# A nanobody against a PqqD family protein

An aspartate sits among the hydrophobic side chains of a helix on this target, a PqqD family protein from Bacteriovoracales. The site spans that helix, a second one and a neighboring strand. All structures and binding effects here are computed, so however plausible they look, none has been measured.

Target sequence: MKIDLNKDVVYFMDEETLVITDLNADAKAYRVSGSLAKFSYELFQGNSTFTKLSKKFKEDEVKQLKSFLKDLESLSILRLSESAD

Starting nanobody: EVQLVESGGGLVEAGGSLRLSCVASGLPPSIDIMAWFRQVPGQEREFVSHISRDGSNTYYADSVKGRFTISRDNAKNAMYLQMNELKPDDTAVYYCAAMWGLGADYIDPRNYAFWGQGTQVTVSS

Numbering runs sequentially along each chain, without an antibody numbering scheme. The aspartate is target D71. At the start, the binder's CDR1 meets it through P28 and S30, while W100 of CDR3 lies against target V32, L36, F68, D71 and L75. Later CDR3 residues follow the strand from target Y30 to S33. Each trial modifies the template, meaning the best design so far, and is compared with it.

## CDR1 and the helix around D71

In trial 1, the predicted effect of S30W on binding is strongly detrimental. Binder S30 rests against target S67 and hydrogen bonds to D71 through both backbone and side chain. With tryptophan the binder has no reliable pose, probably because the ring is too large for this spot and removes the hydroxyl.

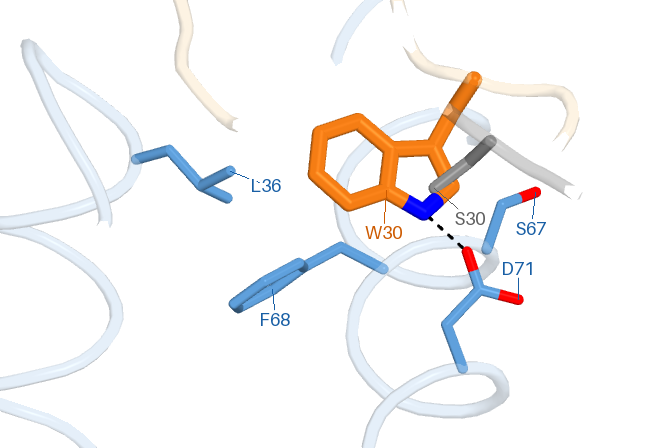
S30W near target L36, S67, F68 and D71, with the old side chain in gray, the new one in orange and target residues in blue. Only one of the repeated predictions is pictured each time, with dashes for its possible hydrogen bonds; the description keeps to bonds found in a majority of the models.

The likely effect of P29R, in trial 2, is that binding gets neither stronger nor weaker. Proline only grazes target D71, whereas arginine, which has a backbone NH to offer, hydrogen bonds to it. Binder S30 and L102 gain packing on target F68 and F57, respectively, but W100 loses hold of D71. These changes may cancel, and the template stays.

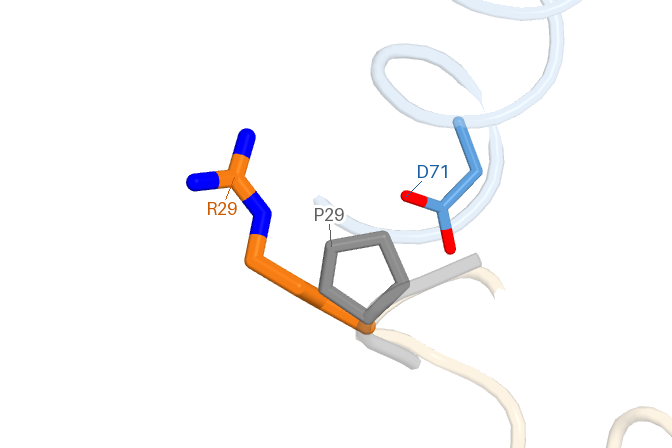
P29R beside target D71.

Trial 3 introduces P28A, P29M and L102V, which together sharply lower the predicted affinity. In the template, P28 lies against target D71 and L75, P29 hardly reaches D71, and L102 packs against target S35 and L36 with a backbone bond to S35. The variant has no dependable pose. Smaller side chains at 28 and 102 may weaken both patches, but the contributions cannot be separated.

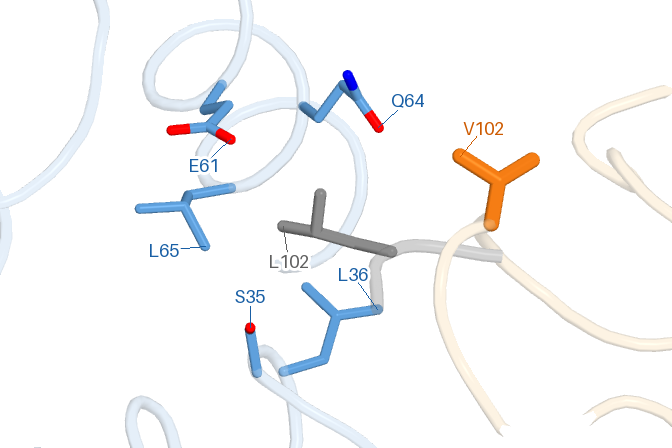
L102V, laid onto the template's pose, with target S35, L36, E61, Q64 and L65.

## CDR3 along the strand and around S35

Trial 4 evaluates Y112N, and the computed call is unfavorable. The tyrosine only brushes target R31, and asparagine makes no lasting contact. Binder W100 loses D71 and picks up target Y30, while L102 reaches target Q64. With so little direct contact at stake, the tyrosine may matter mainly for the shape of CDR3.

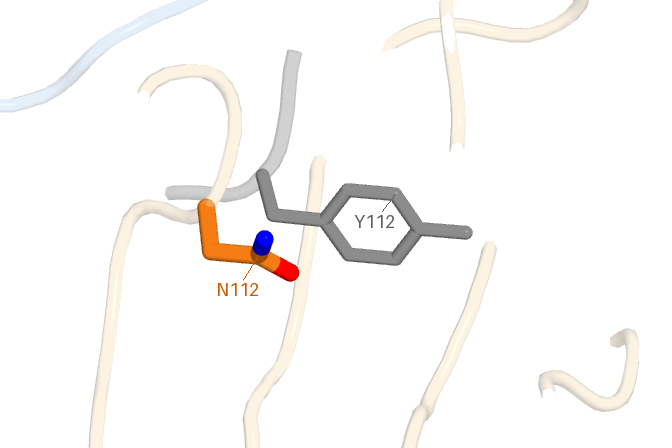
Y112N, with no target residue near enough to be drawn.

In trial 5, the modelled effect of N111T is neutral. Threonine sits against target S33 just as asparagine does, so one small polar residue appears to stand in for another. The template keeps N111.

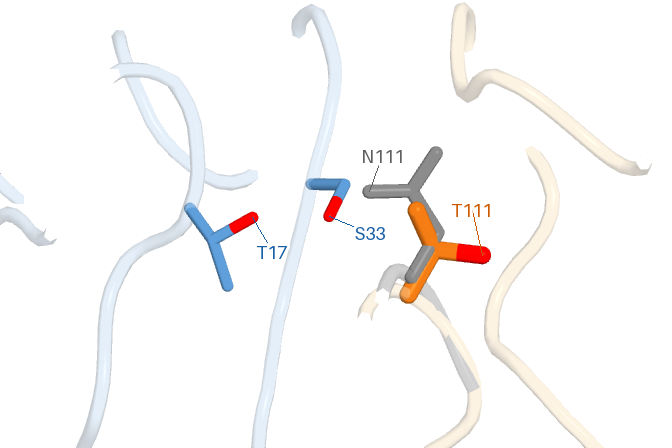
N111T with target T17 and S33.

The likely effect of P28Y, L102P and G103A, combined in trial 6, is that binding gets weaker. Y28 keeps proline's contacts and adds target S74. P102 retains target L36 but loses S35, including the backbone bond, plausibly because proline has no NH to donate. A103 merely skims target S33, where glycine skimmed G34 and S35. Binder A104 gains a backbone bond to S33, but R110 loses its bond to target R31 and sits near that like charge. No single replacement can be blamed.

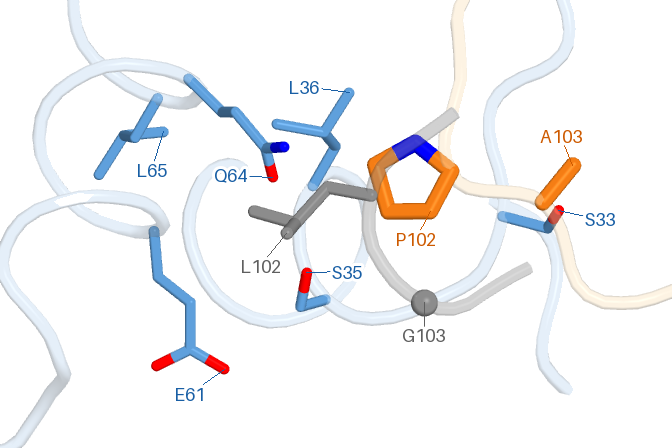
L102P and G103A with target S33, S35, L36, E61, Q64 and L65.

Introducing G103N in trial 7 raises the predicted affinity. Glycine scarcely meets target G34 and S35, while the asparagine amide hydrogen bonds to S35. Binder W100 and L102 also form backbone bonds with the backbone of target S33, and W100 trades target L36 for Y30. The new polar contact seems to help seat the loop along the strand. N103 enters the template.

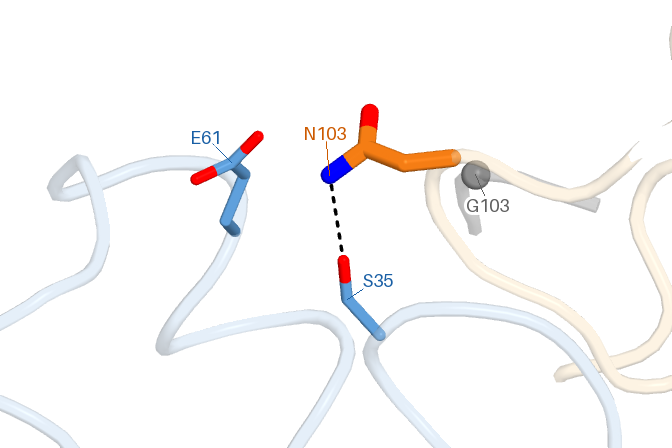
G103N with target S35 and E61.

Trial 8 evaluates N111S, and the computed call is favorable. In the current template, N111 hydrogen bonds to target T17 and S33 and packs against S33, whereas serine has only a glancing contact with S33. The contacts do not explain the gain, though a smaller residue may fit the loop more easily. S111 is carried forward.

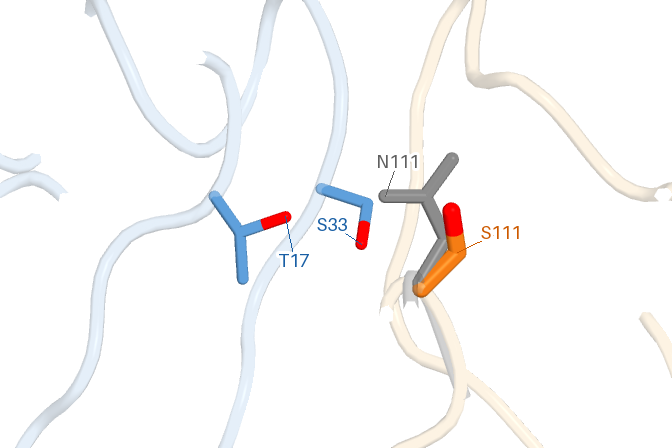
N111S with target T17 and S33.

In trial 9, the predicted effect of L102H is detrimental. Leucine lies against target S35, L36, F57 and E61 and makes a backbone bond with S35. Histidine gives all this up and touches only Q64, suggesting that a flat, polar ring suits this partly hydrophobic patch poorly.

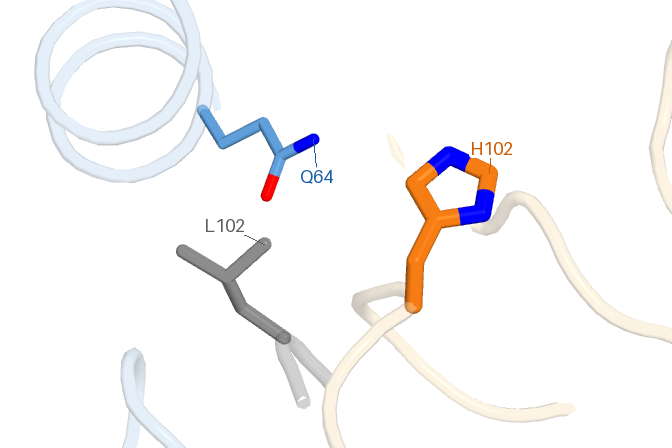
L102H with target Q64, the old binder laid onto the new pose.

The likely effect of F114K, in trial 10, is that binding gets much weaker. Phenylalanine packs against target Y30, and with lysine no trustworthy pose emerges. The replacement removes an aromatic contact and adds a charge at the base of CDR3, which may also unsettle the loop.

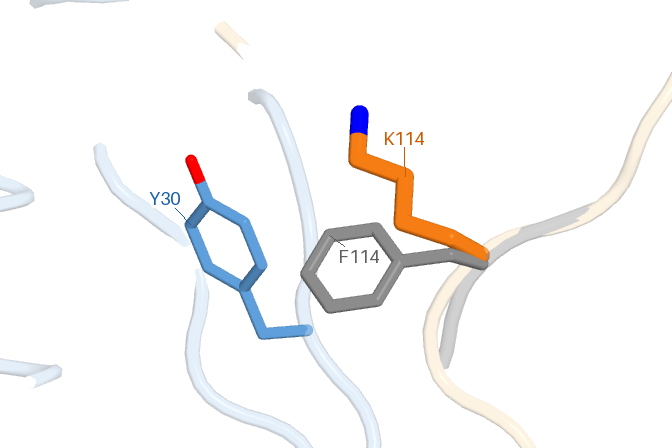
F114K, laid onto the template's pose, with target Y30.

## The helical contacts and the periphery

Trial 11 introduces P28Y, P29S and M99L, which together raise the predicted affinity. P28 now touches only target D71, and tyrosine covers L75 as well. S29 turns proline's faint contact with D71 into a backbone hydrogen bond. Neither methionine nor leucine at 99 holds a contact. Binder S30 gains target F68, L102 adds a bond to S35 and N103 bonds to E61, while W100 releases D71 and L75.

CDR1 appears to take over this part of the helix, although P28Y also belongs to a weaker combination in trial 6, and a similar bond from position 29 brings no predicted gain in trial 2. The credit goes to the set, and all three join the template.

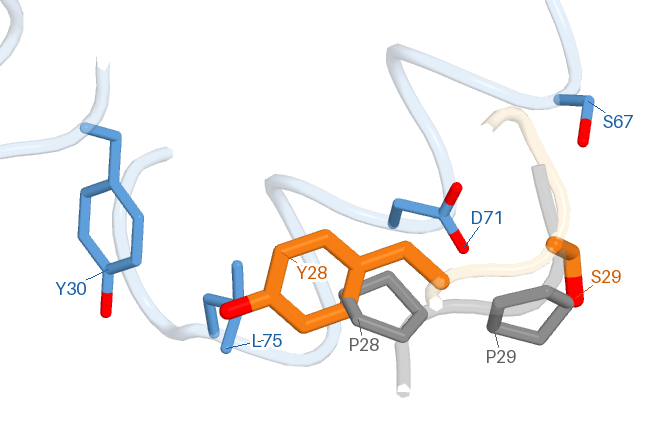
P28Y and P29S with target Y30, S67, D71 and L75.

Trial 12 evaluates N103R, and the computed call is unfavorable. Asparagine hydrogen bonds to target S35 and E61. Arginine forms a salt bridge with E61 but only rests against S35. Although binder S29 gains bonds to target S67 and D71, W100 loses target V32 and L102 loses a bond to S35. The longer side chain may disturb the loop more than the charge pair repays.

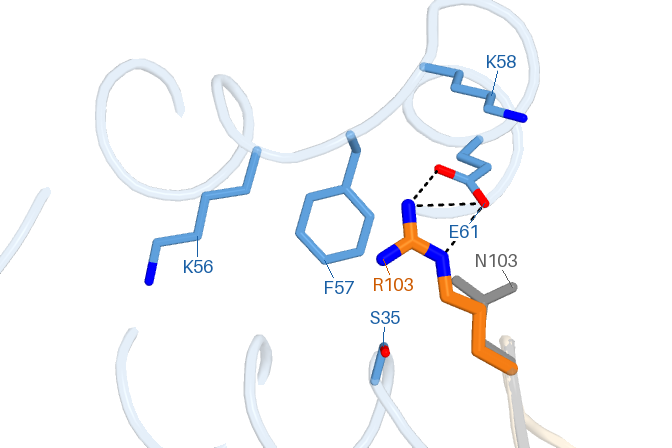
N103R with target S35, K56, F57, K58 and E61.

In trial 13, the modelled effect of T58I is neutral. Neither residue at this CDR2 position stays in contact with the target, which probably explains the indifference. The template is unchanged.

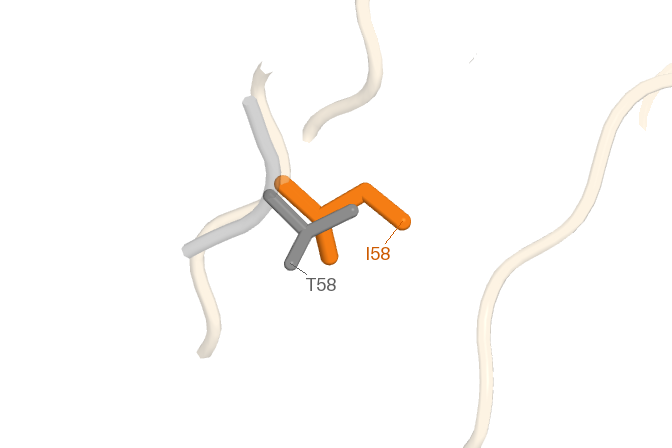
T58I, with no target residue within drawing range.

The likely effect of G101H, A104Y and S111N, in trial 14, is that binding gets far weaker. In the template, G101 lightly touches target S33, L36 and Q64, A104 lies against S33, and the backbone of S111 bonds to S33. The variant cannot be placed with confidence. Rings at 101 and 104 may crowd the strand, and S111N reverses trial 8, but their shares are unknown.

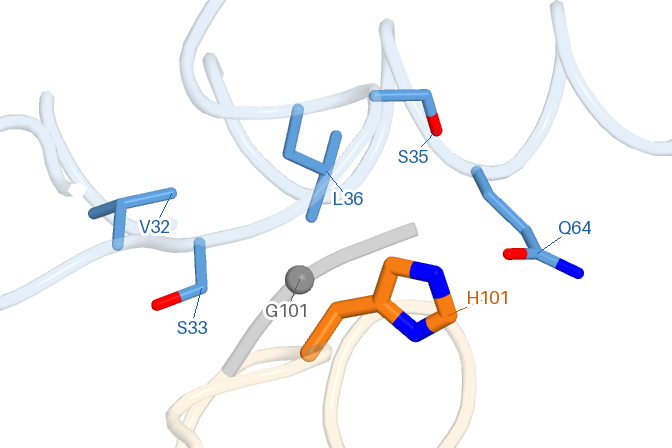
G101H with target V32, S33, S35, L36 and Q64.

Introducing S30D in trial 15 greatly lowers the predicted affinity. Serine hydrogen bonds to target Q64 and D71 and packs against S67 and F68. Aspartate keeps only F68 and brings a negative charge close to D71, while binder S29 loses its own bond to D71. Repulsion and the missing hydroxyl are the likely causes.

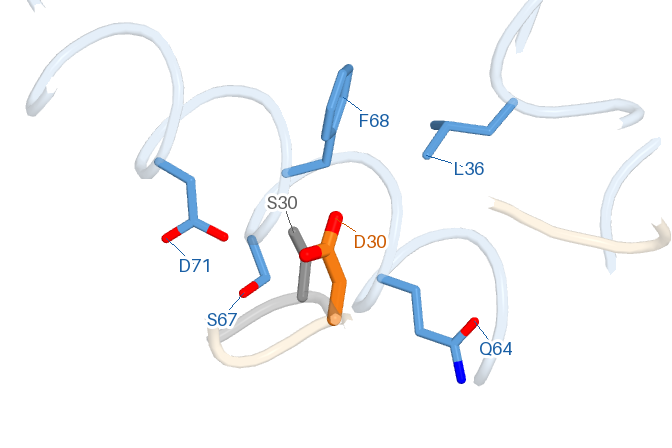
S30D with target L36, Q64, S67, F68 and D71.

Trial 16 evaluates Y106R, and the computed call is neutral. Neither tyrosine nor arginine engages the target steadily, so the added charge apparently finds no partner. Y106 stays.

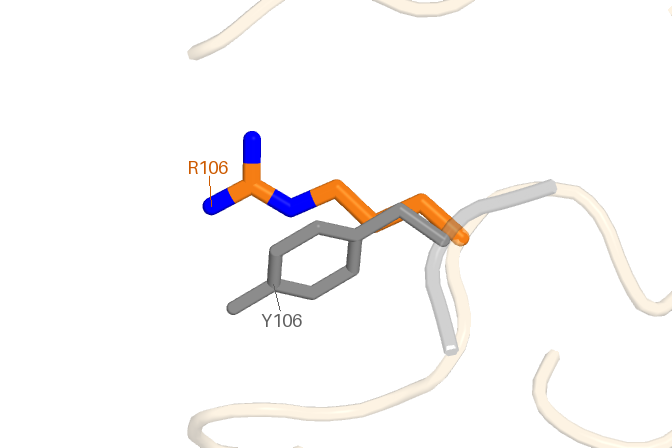
Y106R, with no target residue close enough to show.

In trial 17, the predicted effect of D32K, L102N and S111L is strongly detrimental. Binder D32 grazes target Q64, and lysine holds no contact. N102 keeps the backbone pairing with target S33 and S35 and adds hydrogen bonds around S35, L36 and Q64, but loses packing on F57 and E61. L111 retains the backbone bond to S33. Binder S29 gains a bond to target D71, while A104 leaves S33 and R110 loses its salt bridge to target E15. The extra hydrogen bonds seem not to cover these losses, and no replacement is isolated.

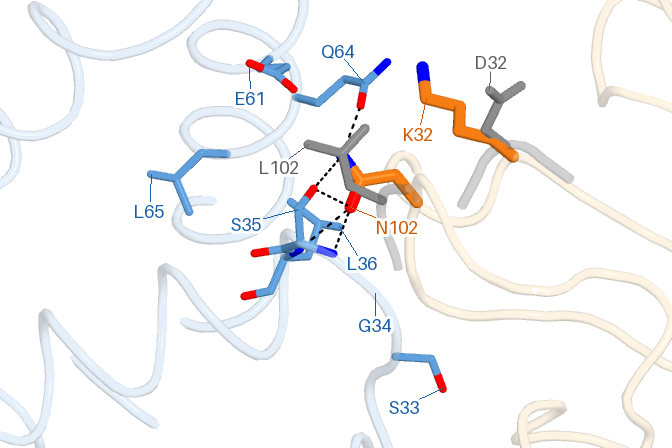
L102N and D32K with target S33, G34, S35, L36, E61, Q64 and L65.

## The whole interface

The best design is the template from trial 11, carrying P28Y, P29S, M99L, G103N and N111S. It is predicted to bind far better than the starting nanobody, with a confidently modelled interface.

Final sequence: EVQLVESGGGLVEAGGSLRLSCVASGLYSSIDIMAWFRQVPGQEREFVSHISRDGSNTYYADSVKGRFTISRDNAKNAMYLQMNELKPDDTAVYYCAALWGLNADYIDPRSYAFWGQGTQVTVSS

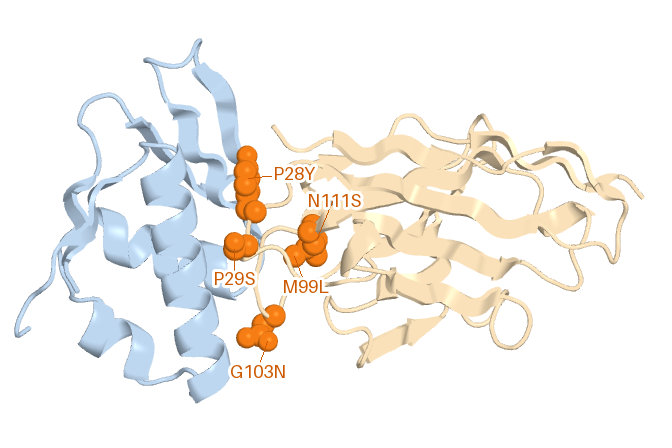
The final complex, with the target in pale blue, the binder in pale orange and side chains that differ from the start as orange spheres.

At the helix, the predictions favor a small hydrogen bond donor at binder position 30, facing target D71. Serine serves there, while tryptophan and aspartate do badly. Y28 over target L75 and S29 bonded to D71 are supported as part of a set that includes L99.

In CDR3, the modelled interface rests on W100, never itself replaced, against target Y30, V32, F68 and L72, and on backbone pairing with target S33 and S35. The predictions favor leucine at 102 against target L36 and F57, a short neutral amide at 103 for S35 and E61, and serine at 111. Binder R110 supplies a salt bridge to target E15.

They also favor keeping Y112 and F114, though neither is a main contact in the final model. Bulk at 101 and 104 is suspect, on the evidence of a combined trial only, and positions 58 and 106 are indifferent to the replacements tried. Above all, the predictions argue against a negative charge facing D71, and against adding polar contacts at the expense of the loop's existing packing.